A nanobody against a CobW C-terminal domain-containing protein

A tryptophan on a helix is the most distinctive residue of this site, offering a binder both a broad aromatic face and a ring NH that can donate a hydrogen bond. It belongs to a CobW C-terminal domain-containing protein from Rotaria, and the sequence used here may be a single domain of that protein.

Target: MDIKYITLNSITIELVGEFDFDELDQLIIQILWNEQNTTQEIVRMKGVLCLRNEATYRILQAVGQMYEFISTNENHYDNLRNCFVVIGSNLNQDILIEQFRKCIK

Starting nanobody: EVQLVESGGGLVQPGGSLRLSCAASGGTFSIYMMGWFRQAPGKEREFVAAIRMSDGVAAYADSVKGRFTISADNSKNTAYLQMNSLKPEDTAVYYCAKLDLSGNKDWGQGTLVTVSS

Computed backbone of the complex, before any changes:
């Protein structure tokens, strides 16, 4: 019997630097909408991000294909460490890290 | 019932252009995003482009970047795909999709685009 079910895995992405907001916004649309029937499917993302020209952290939250950036009052004091978790199936960690790294300035 | 109707497909020569339209109709709803996918014979369906209806932010597959442009008319719940510099590799059935604010995704029936001499 071949039972088809989805095994969800999580990866943590840690990057140093500041994201360009427009590039990041466009990347997340592409990642969440790029539903490939035989490859990666992202179900949820959540994390803390540093954006260019912002002294405080932003929170990214994604559920399915919907996402938002939430402002915080927490100053990062130039601790430019970004950390977010991606939950899904067939995740390709190396590709995801490289895609997000390209948005770091 | 919500329906997506694609139009604008057809036969075009390499290097030519086509403009696809996708109109959403049926009931009251709030659309978060609209997008285009395509499926060539013998291949899996692939993402082409998507646009966020509220502010027009768009994303593209690498294979069409610079040649295709997605746009939207939010007042008509319609998305458009301008396809320029078409290649035989762009031959596919093009499907419109929408994502509403409740997270529901709907698909159109598809429109055939053939790029051939």
């Amino acid at each position: 019997m071949d039972i088809k079910y989805i095994t969800l895995n999580s990866i943590t992405i840690e990057l140093v630097g500041e994201f360009d907001f427009d590039e990041l916004d466009q990347l997340i649309i592409q990642i969440l909408w790029n539903e490939q029937n035989t490859t990666q499917e992202i179900v949820r993302m959540k994390g803390v991000l540093c954006l260019r020209n912002e002294a405080t952290y932003r929170i990214l939250q994604a559920v399915g294909q919907m996402y938002e950036f939430i402002s915080t009052n927490e100053n990062h004091y130039d601790n430019l460490r970004n950390c977010f978790v991606v939950i899904g199936s067939n995740l390709n960690q190396d590709i995801l890290i490289e895609q997000f790294r390209k948005c770091i300035k | 019932e919500v329906q997506l109707v694609e139009s604008g497909g057809g036969l075009v020569q390499p290097g030519g252009s086509l403009r696809l339209s996708c109109a959403a109709s049926g009931g009251t709803f709030s659309i978060y995003m609209m997008g285009w996918f395509r499926q060539a014979p013998g291949k899996e369906r692939e993402f082409v482009a998507a646009i966020r209806m509220s502010d027009g932010v768009a994303a593209y597959a690498d294979s069409v970047k610079g040649r295709f442009t997605i746009s939207a008319d939010n007042s008509k719940n319609t998305a458009y795909l301008q396809m320029n510099s078409l290649k035989p590799e762009d031959t596919a059935v093009y499907y419109c999709a929408k994502l509403d604010l409740s997270g529901n995704k709907d698909w159109g029936q598809g429109t055939l685009v053939t790029v051939s001499s």

Numbering runs sequentially along each chain, with no antibody scheme. The tryptophan is target W33, and the site also includes helical D25, Q26, I29 and Q30, loop residues N34, E35 and Q65, and strand residues M66 and Y67. The nanobody meets it with all three CDR loops and part of its framework. Each round mutates the best design so far, called the reference. All structures are computational predictions, and every effect is calculated from the modelled interface rather than measured.

Round 1. The binder takes R52D in CDR2, with L99K and K105R in CDR3. In the reference, R52 forms a salt bridge with target D25 and a hydrogen bond to Y67, L99 lies against target W33, Q65 and M66, and K105 rests on target Q65. The variant is predicted to bind far worse, and it has no reliable placement on the target. An acid facing D25 and a charge beside W33 are both plausible causes, but their effects cannot be separated here.

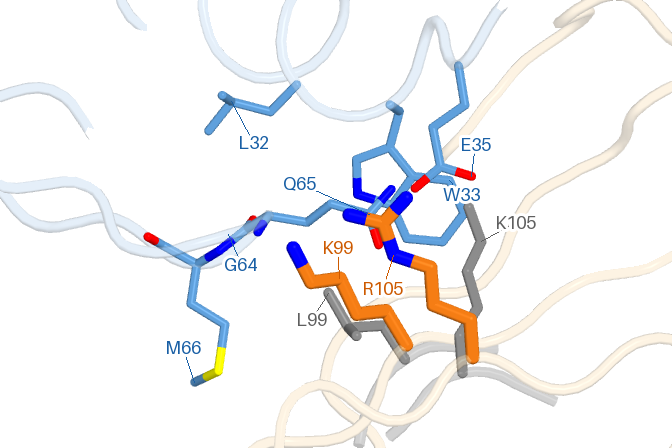
L99K and K105R, laid onto the reference pose, with old side chains gray, new ones orange and target residues, including W33, E35, Q65 and M66, blue. These views use one predicted model apiece and draw its polar contacts as dashes; only those that persist from model to model count as bonds in the text.

Round 2. R52I alone replaces the binder arginine that reaches target D25 and Y67. This mutation is predicted to destabilize the complex greatly. No trustworthy pose emerges, but isoleucine can make neither polar interaction, which probably accounts for the loss.

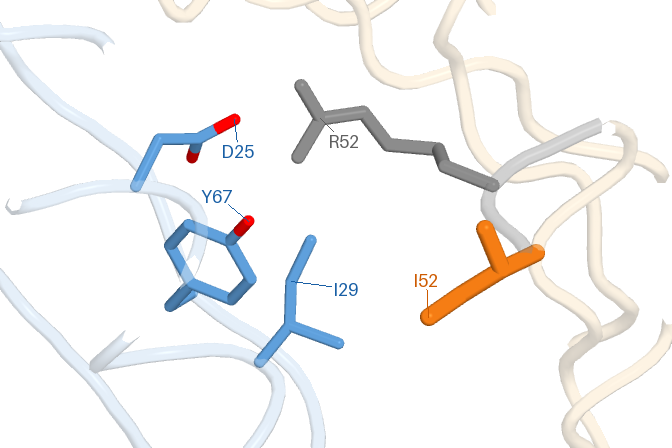
R52I beside target D25, I29 and Y67.

Round 3. L99Q puts an amide in place of the CDR3 leucine that touches target W33, Q65 and M66. The nanobody is predicted to bind more weakly, and its position becomes uncertain. Glutamine is close to leucine in size, so its polarity is the likelier problem next to the tryptophan ring.

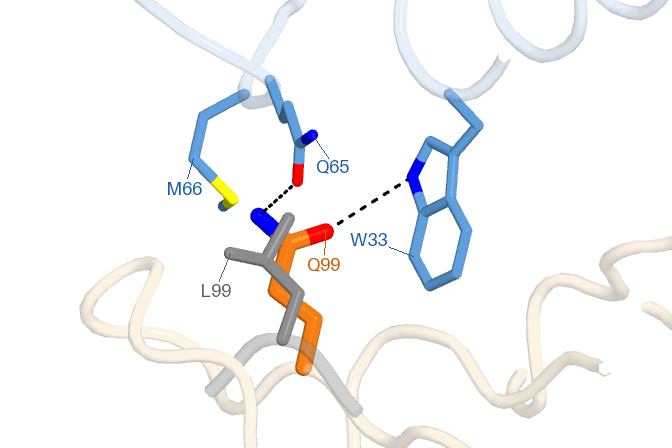
L99Q with target W33, Q65 and M66.

Round 4. L99S exchanges the same binder leucine, the neighbor of target W33, Q65 and M66, for a small hydroxyl side chain. This variant too is predicted to bind worse, without a dependable pose. Serine presumably offers too little nonpolar surface to replace the leucine.

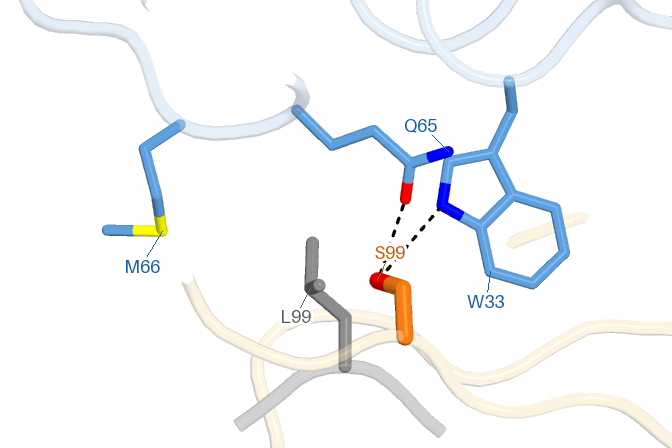
L99S with target W33, Q65 and M66.

Round 5. M34P, R52Y and G103L change one residue in each CDR. Binder M34 only grazes target W33, as G103 does target M66, while R52 holds target D25 and Y67. Together they are predicted to destabilize the complex severely, leaving the binding mode unresolved. Tyrosine lacks the positive charge, and adding a proline or removing a glycine may distort the backbone.

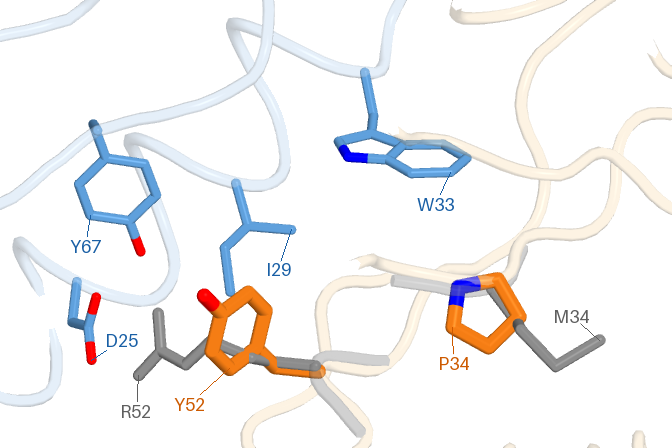
R52Y and M34P, overlaid on the reference pose, near target D25, I29, W33 and Y67.

Round 6. A50L and A58G in CDR2 accompany K105R. Binder A50 sits against target W33, A58 brushes target Q26, and K105 contacts target Q65. The result is predicted to bind far more weakly, and its contacts cannot be assigned with confidence. Leucine may crowd the tryptophan where alanine leaves room, although the other two mutations could contribute.

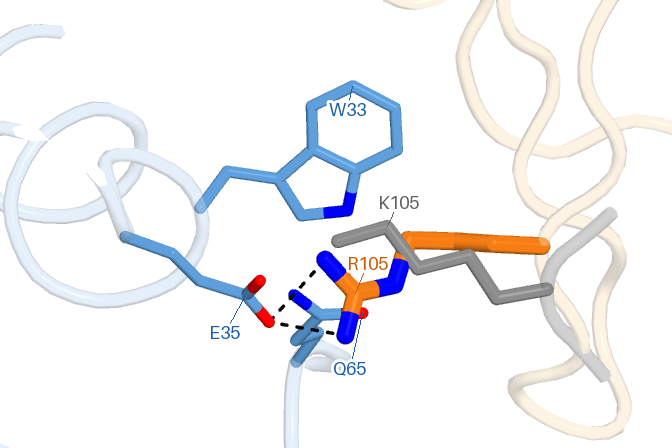
K105R near target W33, E35 and Q65.

Round 7. M33S shortens the CDR1 methionine that lies across target I29 and W33. On its own, this change is predicted to make the nanobody bind much worse. The model finds no convincing arrangement, probably because serine is too short to cover these two hydrophobic residues, about a helical turn apart.

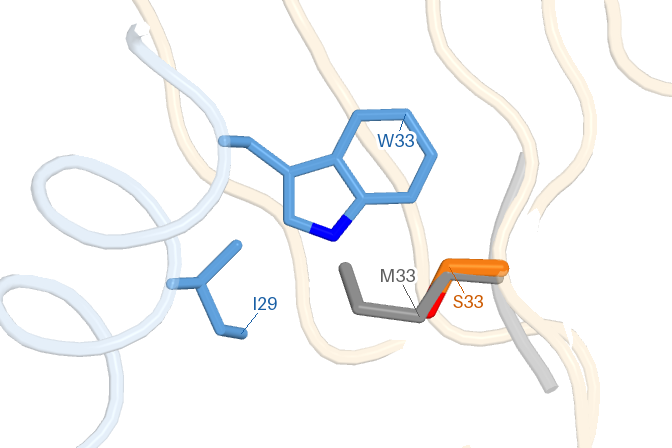
M33S, superimposed on the reference pose, with target I29 and W33.

Round 8. Y32M and G35S in CDR1 come with L99E. Binder Y32 leans on target M66, G35 lightly touches target W33, and L99 spans target W33, Q65 and M66. The combination is predicted to destabilize the complex strongly, and no clear pose remains. A carboxylate at position 99 is a reasonable suspect, given rounds 3 and 4, but the CDR1 changes may add to the cost.

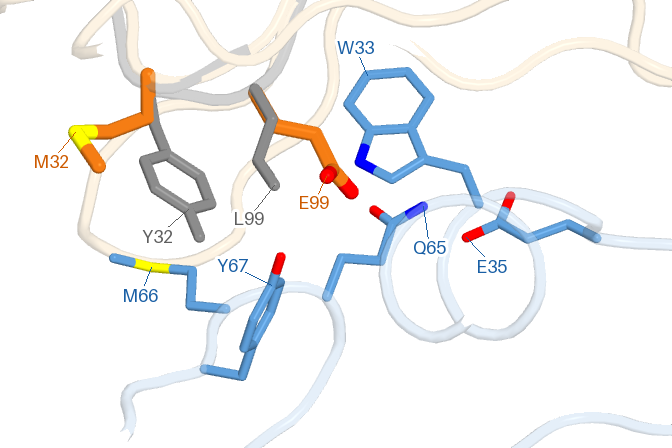
L99E and Y32M, placed on the reference pose, with target residues including W33, Q65 and M66.

Round 9. R52K substitutes lysine for the binder arginine paired with target D25 and Y67. The variant is predicted to bind about as well as the reference, which stays in place. Lysine keeps the salt bridge to D25 and gives up the hydrogen bond to Y67. Set beside R52I, this suggests that the positive charge is the more important feature of position 52.

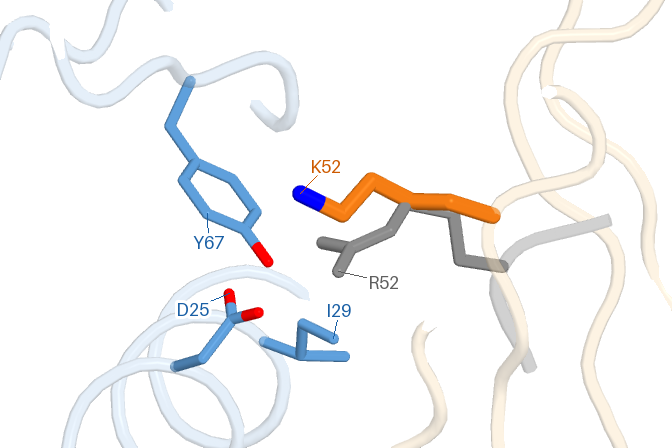
R52K beside target D25, I29 and Y67.

Round 10. Y32F, G35L and R52Q are made together. Beforehand, binder Y32 contacts target M66, G35 has only a glancing contact with target W33, and R52 engages target D25 and Y67. This nanobody is predicted to bind much more weakly and cannot be placed reliably. Neutral glutamine cannot form the salt bridge, and leucine may be too bulky for the space beside W33.

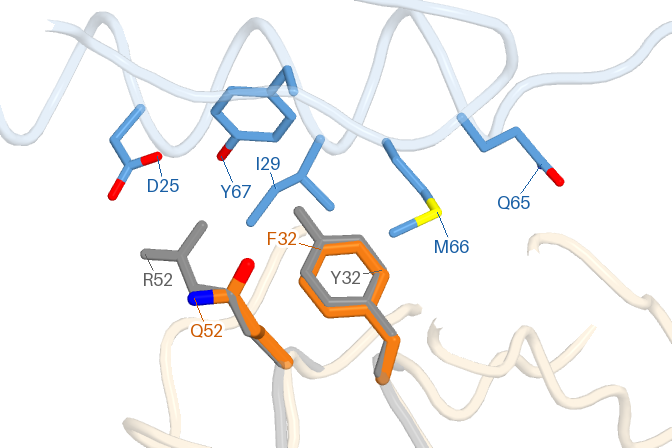
Y32F and R52Q, laid onto the reference pose, with target residues including D25, M66 and Y67.

Round 11. F29D, S30D and M33Q all fall in CDR1. Binder F29 and S30 have no persistent contact with the target, whereas M33 covers target I29 and W33. The set is predicted to stabilize the complex greatly, and all three mutations enter the reference. Binder Q33 retains both contacts and adds a hydrogen bond to W33, while framework F37 and W107 now meet target E35. Glutamine seems to combine the reach of methionine with a useful polar tip. The aspartates still make no lasting contact, but they may influence the loop, so the gain cannot be assigned to M33Q alone.

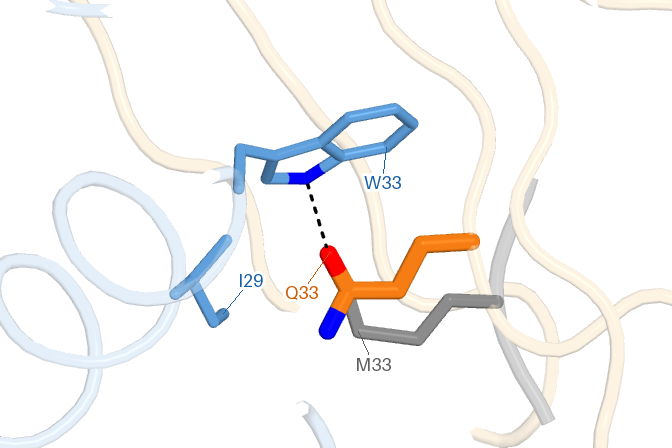
M33Q against target I29 and W33.

Round 12. Q33M, A58T and K105R are applied to the new reference. There, binder Q33 touches target I29 and hydrogen-bonds to W33, and A58 skims target Q26. Binder K105 now rests on target W33, hydrogen-bonds to its backbone and forms a salt bridge with E35. The variant is predicted to bind far worse. M33 keeps the packing without the hydrogen bond, T58 remains marginal, and R105 keeps the salt bridge but leaves W33 for Q65. Binder F37 and W107 lose target E35, and A59 loses target Q26. The two missing hydrogen bonds to W33 are a likely cause, though neither is tested alone.

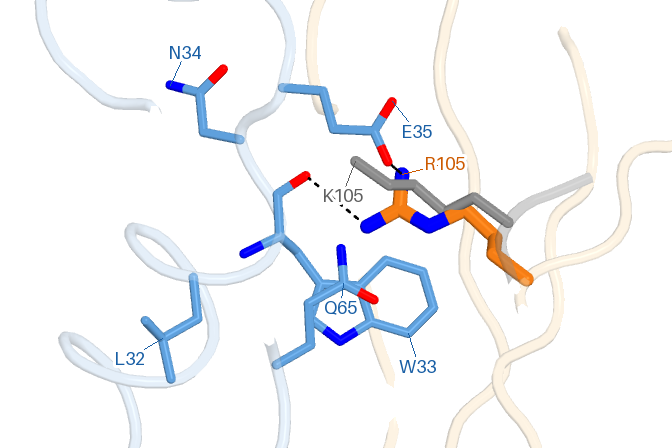
K105R among target L32, W33, N34, E35 and Q65.

Round 13. M34W enlarges a CDR1 residue that has only slight contact with target W33. The nanobody is predicted to bind more tightly, and this variant becomes the reference. Binder W34 itself hardly reaches the target, so direct contact does not explain the gain. Nearby, however, binder Y32 now lies against target Q65 and hydrogen-bonds to its backbone, which suggests that the larger side chain adjusts how CDR1 sits.

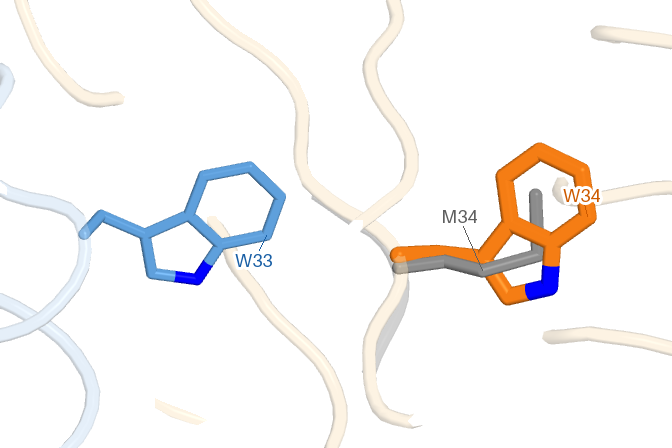
Binder M34W near target W33.

Round 14. G35A, R52D and L99R alter the three CDRs. Binder G35 grazes target W33, R52 contacts target I29 as well as D25 and Y67, and L99 sits against target W33 and Q65. These mutations are predicted to destabilize the complex severely, with no credible pose. As in round 1, repulsion from D25 and a charge beside the tryptophan are probable reasons.

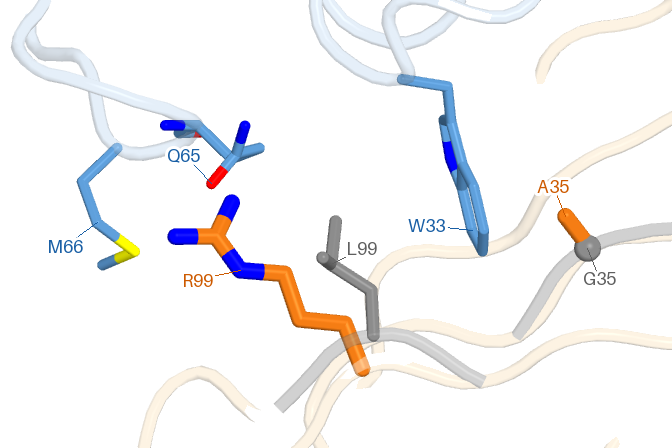
L99R and G35A, overlaid on the reference pose, with target W33, Q65 and M66.

Round 15. L99I swaps the binder leucine on target W33 and Q65 for its isomer. Predicted binding is essentially unchanged, and the reference keeps leucine. Isoleucine touches the same two residues, so hydrophobic bulk appears to matter more here than the position of the branch.

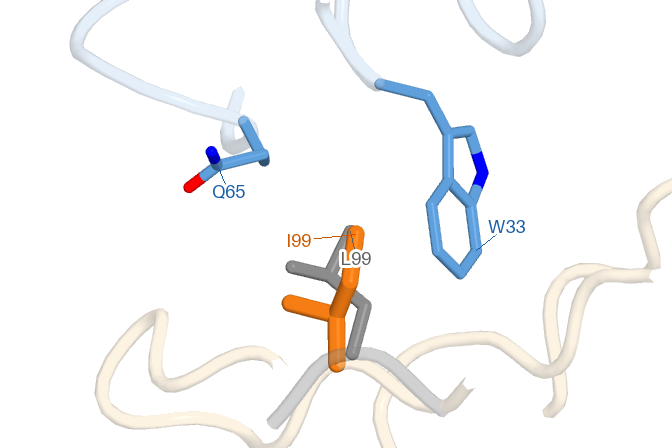
L99I against target W33 and Q65.

Round 16. W34M is combined with A58T and L101E. Binder W34 and A58 make faint contact with target W33 and Q26 respectively, and L101 in CDR3 lies on target M66. The variant is predicted to bind far more weakly, and its docking is uncertain. Reversing round 13 probably accounts for part of the loss, and glutamate is likely a poor partner for the nonpolar side chain of M66.

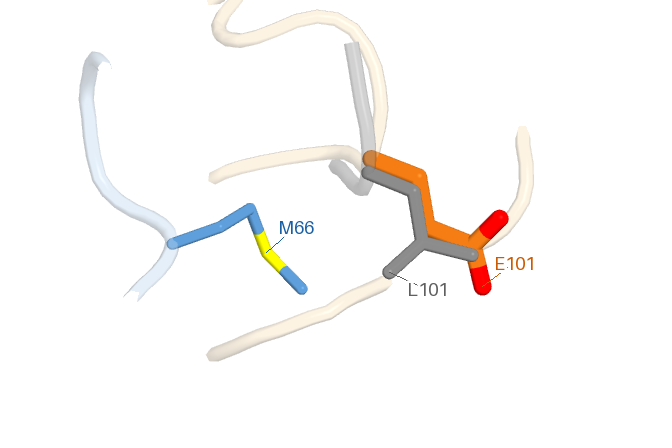
L101E, superimposed on the reference pose, beside target M66.

The best design is the reference from round 13, carrying F29D, S30D, M33Q and M34W. It is predicted to bind far better than the starting nanobody, and its interface is modelled with confidence.

Final nanobody: EVQLVESGGGLVQPGGSLRLSCAASGGTDDIYQWGWFRQAPGKEREFVAAIRMSDGVAAYADSVKGRFTISADNSKNTAYLQMNSLKPEDTAVYYCAKLDLSGNKDWGQGTLVTVSS

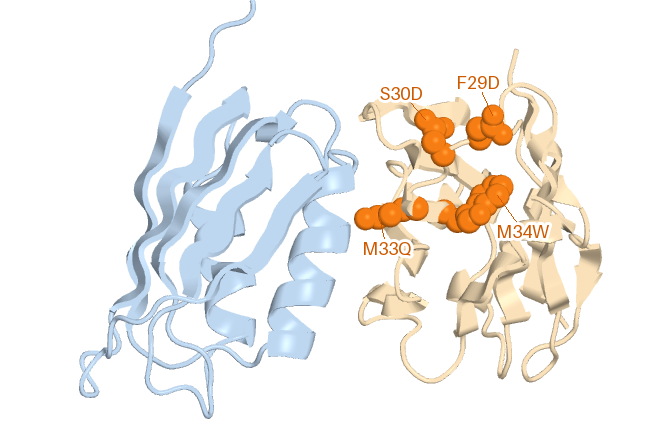
The whole final complex, with the target pale blue, the binder pale orange and the side chains that differ from the start as orange spheres.

The predictions favor a binder that surrounds target W33 with nonpolar contacts and well-placed hydrogen bonds. Binder F37, A50, A97 and L99 supply packing, with leucine or isoleucine serving about equally at 99, while Q33 and K105 supply the hydrogen bonds. The target's acids call for positive partners: arginine or lysine at binder position 52 for D25, and, in the final model, K105 and framework R45 for E35. Binder Y32 and L101 cover target M66. Tryptophan is favored at binder position 34, apparently for an indirect effect, and Q33 is favored as part of a set with D29 and D30.

The clearest things to avoid in the binder are losing the positive charge at 52, placing a polar residue at 99 and shrinking 33 to serine. Larger residues at 35 or 50, proline at 34, glutamate at 101 and arginine at 105 also accompany much weaker predicted binding, but only alongside other mutations, so their individual costs remain uncertain.